# A minibinder against a Serratia fimbrial protein

A lysine stands out from one strand of this Serratia fimbrial protein, offering a charged tip to pair with and a long hydrocarbon stem to lie against. A 93-residue minibinder is modelled with its third helix across that lysine, and each mutant below changes one residue of the best design so far. All structures and outcomes are computed rather than measured, with each edit's effect inferred from the predicted interface.

Target sequence: MKKSSAIVFTLLGLSGLAGQAQAASSGTISFSGTVTETTCDVLVNGQGANASVMLPTISTKQLSDPSTGRGRTAFKLQLKGCEGSLKYATAYFEPGSNVDSNGRLRNLGGSAKNVVLQLRDGSVADNPVIVAGDISQLANASYQNITGGTATMEYLVEYLGVGTLSAGTVVSNVVYSLHYK

Starting binder: SLVEFFKEIVKEVEKKFNTKELKELIKEGKKTYSENLKQAEDLDMAYVNVLSFISNFSTYDLSKEERELLKNNRKRLKKEFKKDEEEEKKAAQ

In silico complex, binder last:
């Protein structure tokens, strides 16, 4: 059991309840966050610190090229009420049982085989891949300015095929934390 | 409004995107994101739905003209969002 010393809690057990997926290759990503004694409130897509993101239905044929993601779907994190000394923020997508060695999200909650989810930075024109669970996220992060106690961080998520695909549901999650400087 | 902006960019991509693959993507995107926009409860949900429609094209083989259209539409989307956000703030006072 991780120590809950009032600084950071990770709620890893909620992901399996959040998503219902269609019979095709579409699905729901549930995001779990940790609310700590921080200086900003966080809203994901205007909801709360936890949110569901629905991806479109795509076919297995669309995922036949493992180098090409499909169904690219946007989500954003909004920071509000930040204390005046904070200048910059970025999200760090945490490692976990659903994050593979390449930083992609496994389909642990769904029935589709050999499909993963890939995160991308939505604030940079070429939308570079985010390797979840890896420290490169902080070294290469597009930190967003906190202005008037607010900031917005834009991200993308997409399907990737990684082998012999089978149709089914896609249900995954990732935990995020905020990093300030 | 973001609903009207979505209708506008759909017409633009229908005119400019000519391959069978892209035309099918437009057809499915119109269906999906029109429905999502009807159900959107706030400007943030509307914004991410329009942005998702635009972003779906980014992984296909696109001409320079098609890539520029998408780049311009992303910029226009941000402007339309800020405009609607300002109107919402004034109406809430």

## Along the third helix

The first mutant takes binder threonine 59 to leucine. At the end of helix 3, the threonine lies against target Gly69 and Arg72 and hydrogen-bonds to Arg70 through both side chain and backbone. On a quick look, the edit seems to hurt predicted binding badly. Leucine still touches that loop, but the bonds to Arg70 disappear and neighbouring contacts shift, so hydrophobic contact is probably a poor substitute for polar bonds here.

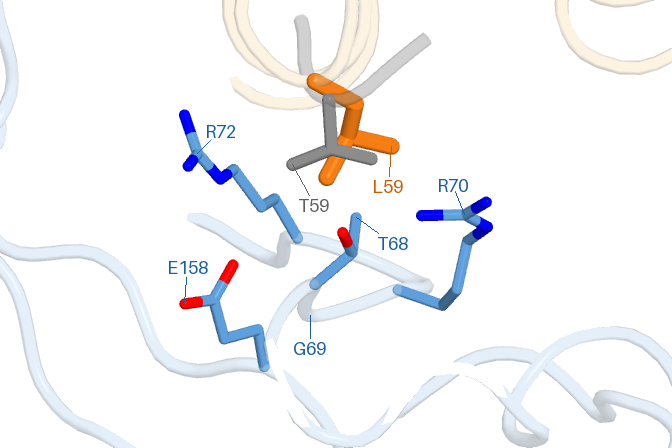
Threonine 59 to leucine, with the old side chain gray, the new one orange, and target residues including Gly69, Arg70 and Arg72 blue. Here and below, any dashes link polar atoms that lie close in one sampled model; a bond that most other predictions lack is treated as absent in the text.

Next is valine 48 to phenylalanine, in the middle of the helix, where the valine nestles among target Asn45, Ala74, Phe75 and the lysine, Lys76. So, against the best design so far, this mutant is predicted to bind far more weakly. It has no reliable placement on the target, and my guess is that the ring is too large for the space.

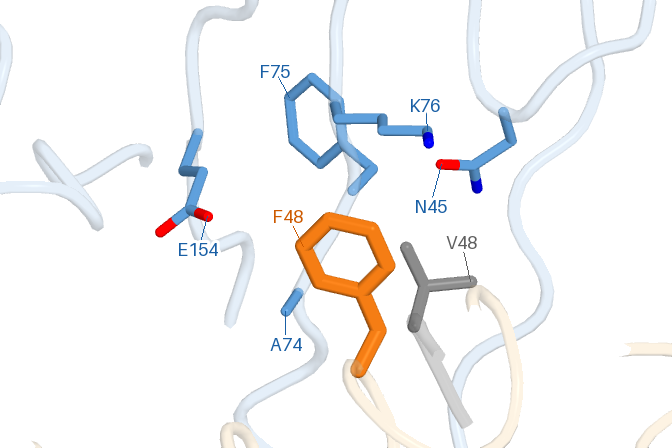
Valine 48 to phenylalanine, beside target Asn45, Ala74, Phe75 and Lys76.

One turn along comes serine 52 to valine. The serine touches target Thr73 and hydrogen-bonds to the backbone of Ala74. Introduced into this binder, valine is a large setback for computed binding. The docking becomes uncertain, plausibly because a branched hydrocarbon both removes the hydroxyl and crowds a close approach to the strand.

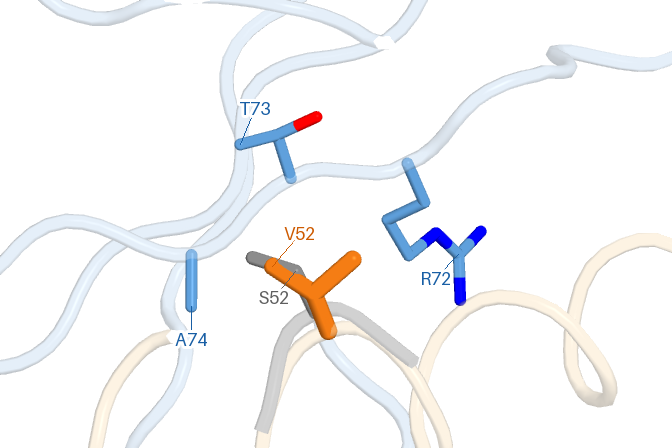
Serine 52 to valine, with target Arg72, Thr73 and Ala74.

Aspartate 44 to glutamate lengthens an acid near the start of the helix. The aspartate rests on target Gly46, forms a salt bridge with Lys76 and hydrogen-bonds to Gln78. This mutant's modelled binding underperforms the best design so far. Glutamate keeps both polar links but leans on Asn45 instead of Gly46 and Lys76, which suggests that the extra methylene spoils a snug fit.

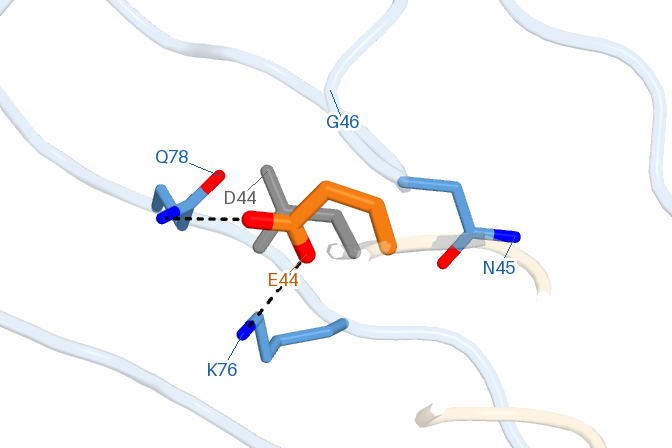
Aspartate 44 to glutamate, with target Asn45, Gly46, Lys76 and Gln78.

Leucine 51 to arginine replaces a mid-helix side chain that sits on target Ala74. At first glance, the edit seems to hurt predicted binding. Yet arginine keeps that contact, hydrogen-bonds to the backbone of target Gly122 and forms a salt bridge with Glu154. The contacts don't explain the loss.

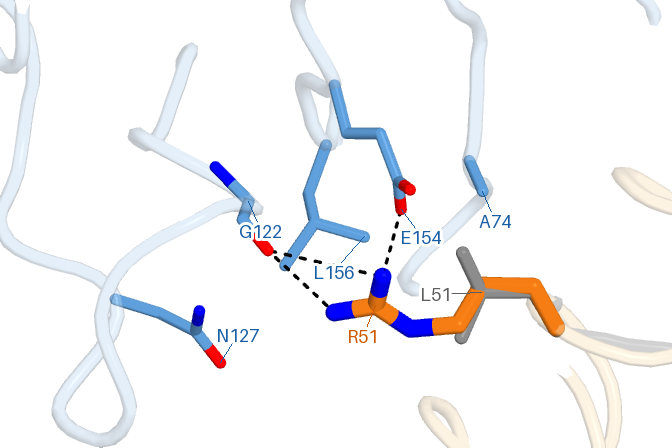
Leucine 51 to arginine, near target Ala74, Gly122 and Glu154.

Threonine 59 to histidine returns to the residue bonded to target Arg70. Set against the best design so far, the mutant is expected to bind more weakly. Histidine bonds to the backbone of target Gly69, Gly71 and Arg72 and reaches Glu158, but the Arg70 bonds go, and binder Tyr60 loses touch with that arginine. Leucine has the same losses, and histidine's replacement bonds may be why it suffers less.

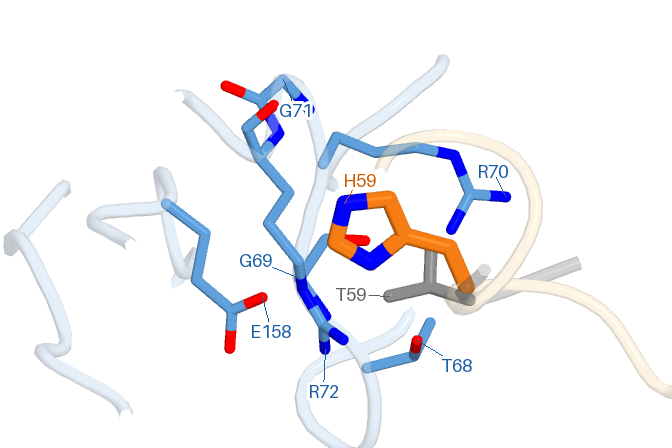
Threonine 59 to histidine, with target Gly69, Arg70, Gly71, Arg72 and Glu158.

Aspartate 44 to glycine removes the side chain that meets target Lys76 and Gln78. In this binder, the edit is a major setback for predicted binding. No dependable pose emerges. Glycine cannot make the salt bridge and also tends to loosen helices, either of which could explain why it fares worse than glutamate.

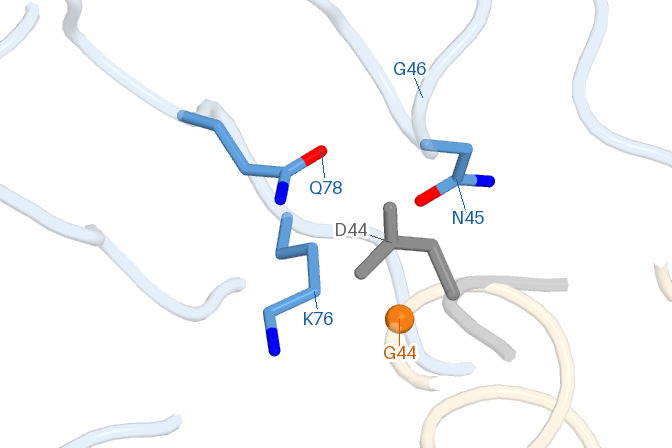
Aspartate 44 to glycine, with target Gly46, Lys76 and Gln78.

## The second helix and its neighbour

Still on the starting design, asparagine 36 to phenylalanine changes a helix 2 residue that has no consistent contact with the target. The mutant's computed binding outperforms the best design so far, and Phe36 is carried forward. The ring settles on target Met54 and Leu55, while binder Thr32 now meets target Pro56 and binder Met45 meets target Gln47. Covering this hydrophobic stretch of loop probably gives helix 2 a foothold of its own.

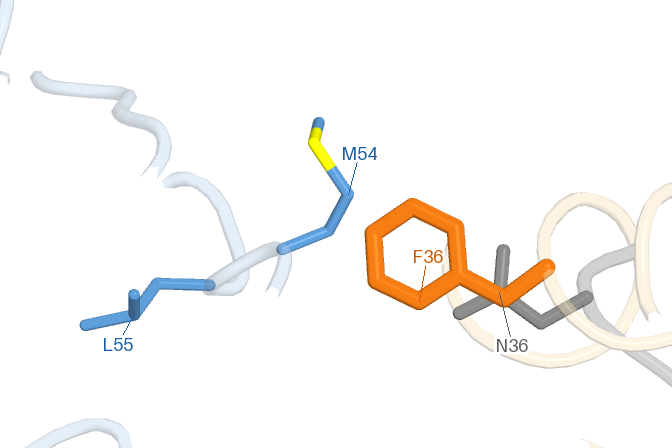
Asparagine 36 to phenylalanine, beside target Met54 and Leu55.

On neighbouring helix 3, serine 55 to tyrosine puts a ring where a small side chain lies against target Arg72. A quick pass suggests that it hurts predicted binding severely. The binder can no longer be placed with confidence. Tyrosine often stacks well on arginine, but there may be no room for it here.

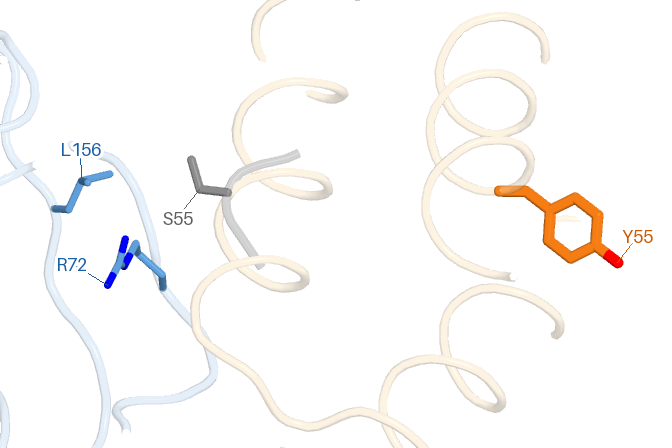
Serine 55 to tyrosine, laid onto the earlier design's pose, with target Arg72 and Leu156.

Phenylalanine 36 to glutamine exchanges the ring on target Met54 and Leu55 for a flexible amide. So, versus the best design so far, the mutant is modelled as the weaker binder. Glutamine only grazes Met54, and binder Thr32 leaves target Pro56. With both asparagine and glutamine behind phenylalanine, this patch appears to prefer a broad nonpolar surface.

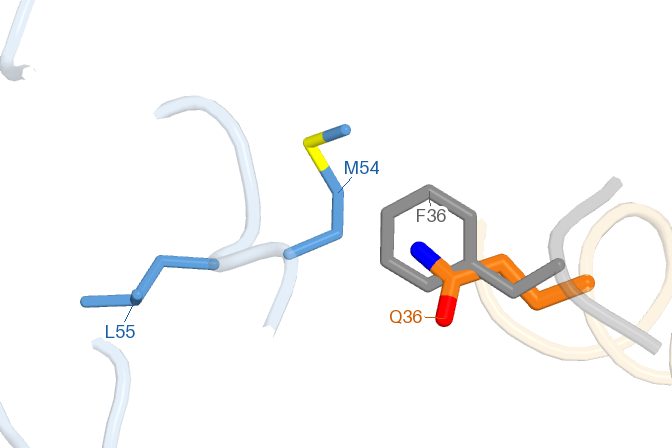
Phenylalanine 36 to glutamine, beside target Met54 and Leu55.

## The flanking loops and the charged strand surface

Tyrosine 47 to glutamate alters a helix 3 ring that lies across target Lys76 and Glu154 and hydrogen-bonds to the latter. Introduced here, the acid is a setback for predicted binding. It forms a salt bridge with Lys76 but sits close to the negative Glu154, and contacts elsewhere fall away. Repulsion and the missing ring likely outweigh the new pairing.

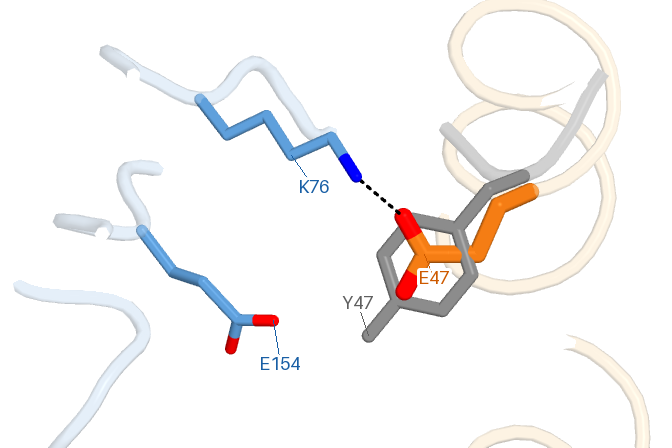
Tyrosine 47 to glutamate, with target Lys76 and Glu154.

Tyrosine 60 to phenylalanine falls in the loop after helix 3, where the tyrosine rests on target Arg70 and, in the current design, hydrogen-bonds to Gln62. This mutant's modelled binding trails the best design so far. The ring just brushes Arg70, the Gln62 bond is gone, and binder Thr59 loses some of its bonds to the target loop. The hydroxyl seems to hold this end of the interface in position.

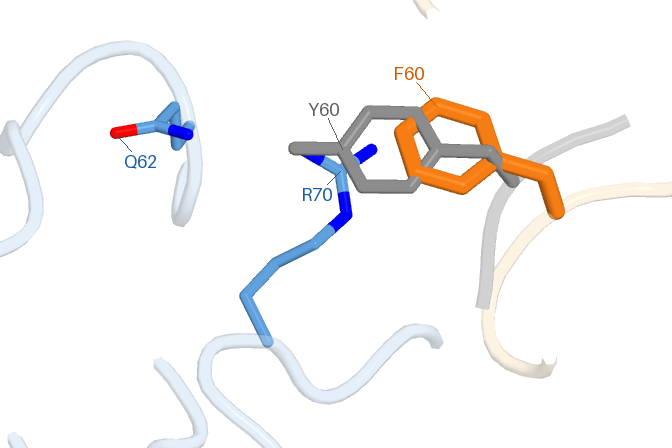
Tyrosine 60 to phenylalanine, with target Gln62 and Arg70.

In the loop before helix 3, aspartate 42 to asparagine neutralises a residue that only skims target Asn45 and Gly46. On a quick look, the edit seems to help predicted binding, and Asn42 is kept alongside Phe36. The asparagine hydrogen-bonds to the backbone of Gly46. An amide can donate a hydrogen bond where a carboxylate cannot, which may account for the gain at almost constant size.

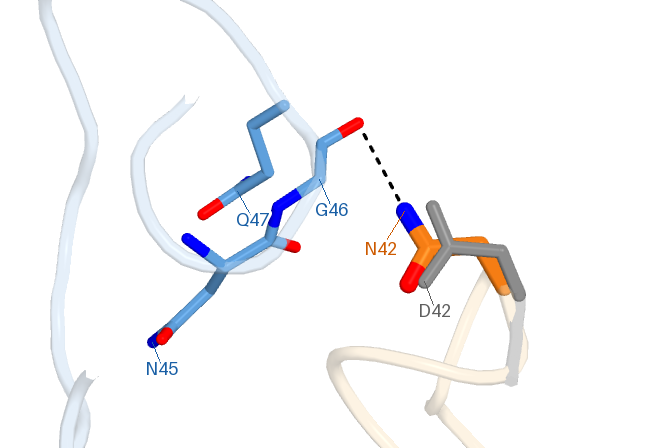
Aspartate 42 to asparagine, with target Asn45, Gly46 and Gln47.

Leucine 51 to arginine now comes up on this updated binder, the leucine still resting on target Ala74. Compared with the best design so far, the mutant is predicted to bind about equally, and leucine stays. Arginine again reaches target Glu154 and the Gly122 backbone, this time also lying against Gly122. Those bonds may do no more than repay the cost of stripping water from a charged, flexible side chain. Since the same edit loses ground on the starting design, its effect seems to depend on context.

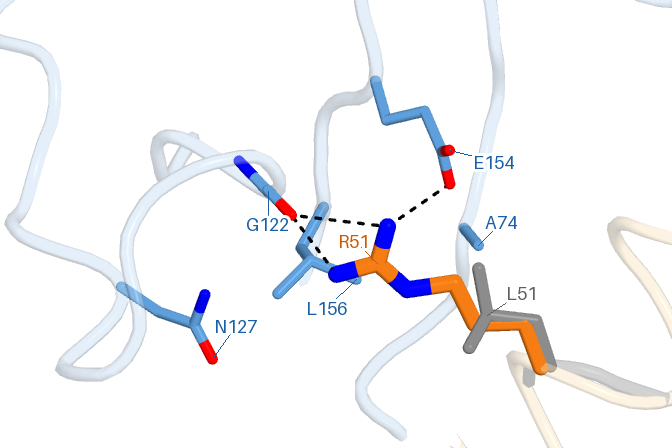
Leucine 51 to arginine, with target Ala74, Gly122 and Glu154.

Tyrosine 60 to arginine puts a positive charge in place of the ring that meets target Gln62 and Arg70. In this binder, that is a setback for computed binding. The new side chain still touches Arg70, but brings like charges together and makes no bond to Gln62, while binder Thr59 loses hydrogen bonds to target Gly69 and Arg70. Repulsion probably adds to the cost of losing the hydroxyl.

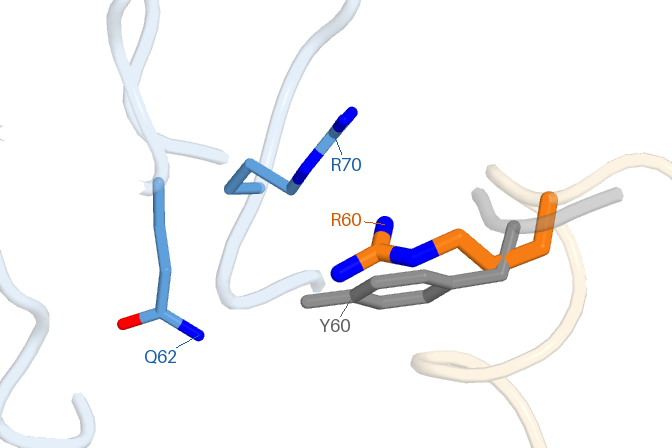
Tyrosine 60 to arginine, beside target Gln62 and Arg70.

Tyrosine 47 to histidine offers a smaller ring in place of the one spanning target Lys76 and Glu154. The mutant's predicted binding parallels the best design so far, and tyrosine is retained. Histidine gives up Glu154 but lies on Lys76 and hydrogen-bonds to it, and binder Ser58 gains a bond to target Arg72. A polar, largely uncharged ring apparently does much the same job.

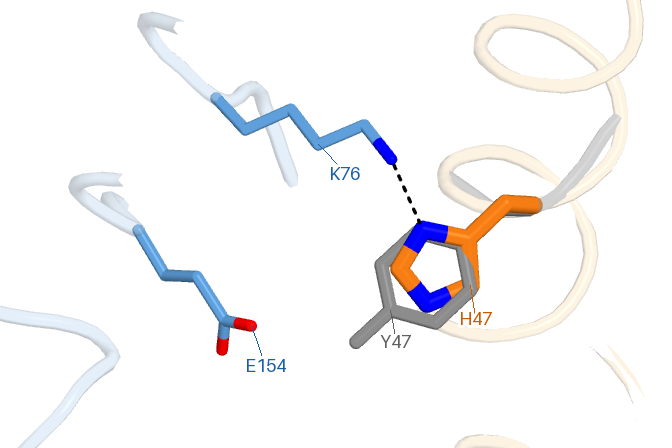
Tyrosine 47 to histidine, beside target Lys76 and Glu154.

Tyrosine 47 to arginine swaps that same ring on Lys76 and Glu154 for a long basic side chain. At first pass, it seems to hurt modelled binding. Arginine ends up near the positive Lys76 without pairing with Glu154, and binder Val48 loses its contact with the lysine. With opposite target charges side by side, either charge at position 47 seems liable to meet its like.

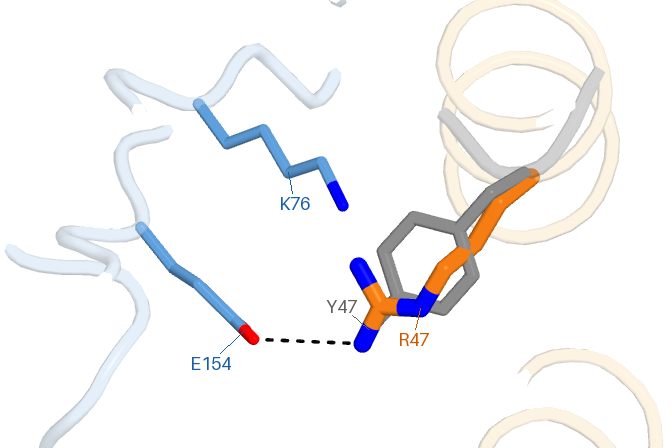
Tyrosine 47 to arginine, with target Lys76 and Glu154.

Tyrosine 60 to aspartate places a short acid where the ring lies on target Arg70 and bonds to Gln62. So, against the best design so far, this mutant is predicted to bind far more weakly. Its pose is too uncertain to read contacts from. A charge complementary to Arg70 presumably cannot replace the tyrosine's reach and flat surface.

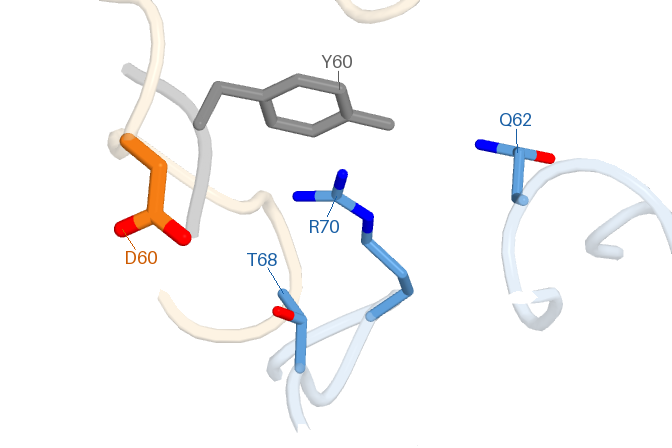
Tyrosine 60 to aspartate, laid onto the earlier design's pose, with target Gln62, Thr68 and Arg70.

## The whole interface

The best design overall carries asparagine 36 to phenylalanine and aspartate 42 to asparagine. Its interface is modelled with confidence, and its predicted binding ranks far above the start.

Final binder: SLVEFFKEIVKEVEKKFNTKELKELIKEGKKTYSEFLKQAENLDMAYVNVLSFISNFSTYDLSKEERELLKNNRKRLKKEFKKDEEEEKKAAQ

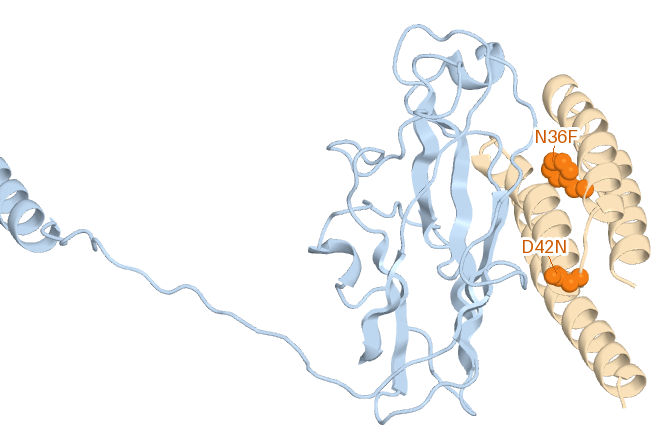
The final complex, with the target pale blue, the binder pale orange and the side chains that differ from the start as orange spheres.

Against this target, the predictions favor a helix lying close along the stretch from Arg72 to Lys76, with compact binder side chains at Val48, Ser52 and Ser55. Each larger replacement tried there is very costly. Around target Lys76, they favor a short acid at binder position 44 and a polar ring, tyrosine or histidine, at 47. Leucine suffices at 51, where arginine's extra bonds bring no predicted gain.

At the edges, they favor binder Thr59 and Tyr60, whose hydroxyls engage the target's Arg70 loop and Gln62, a neutral amide at 42 for the backbone of target Gly46, and a hydrophobic ring at 36 over target Met54 and Leu55. The things to avoid are added bulk where the helix meets the strand, lengthening or removing the acid at 44, losing the hydroxyl at 59 or 60, and a charge of either sign at 47 or 60.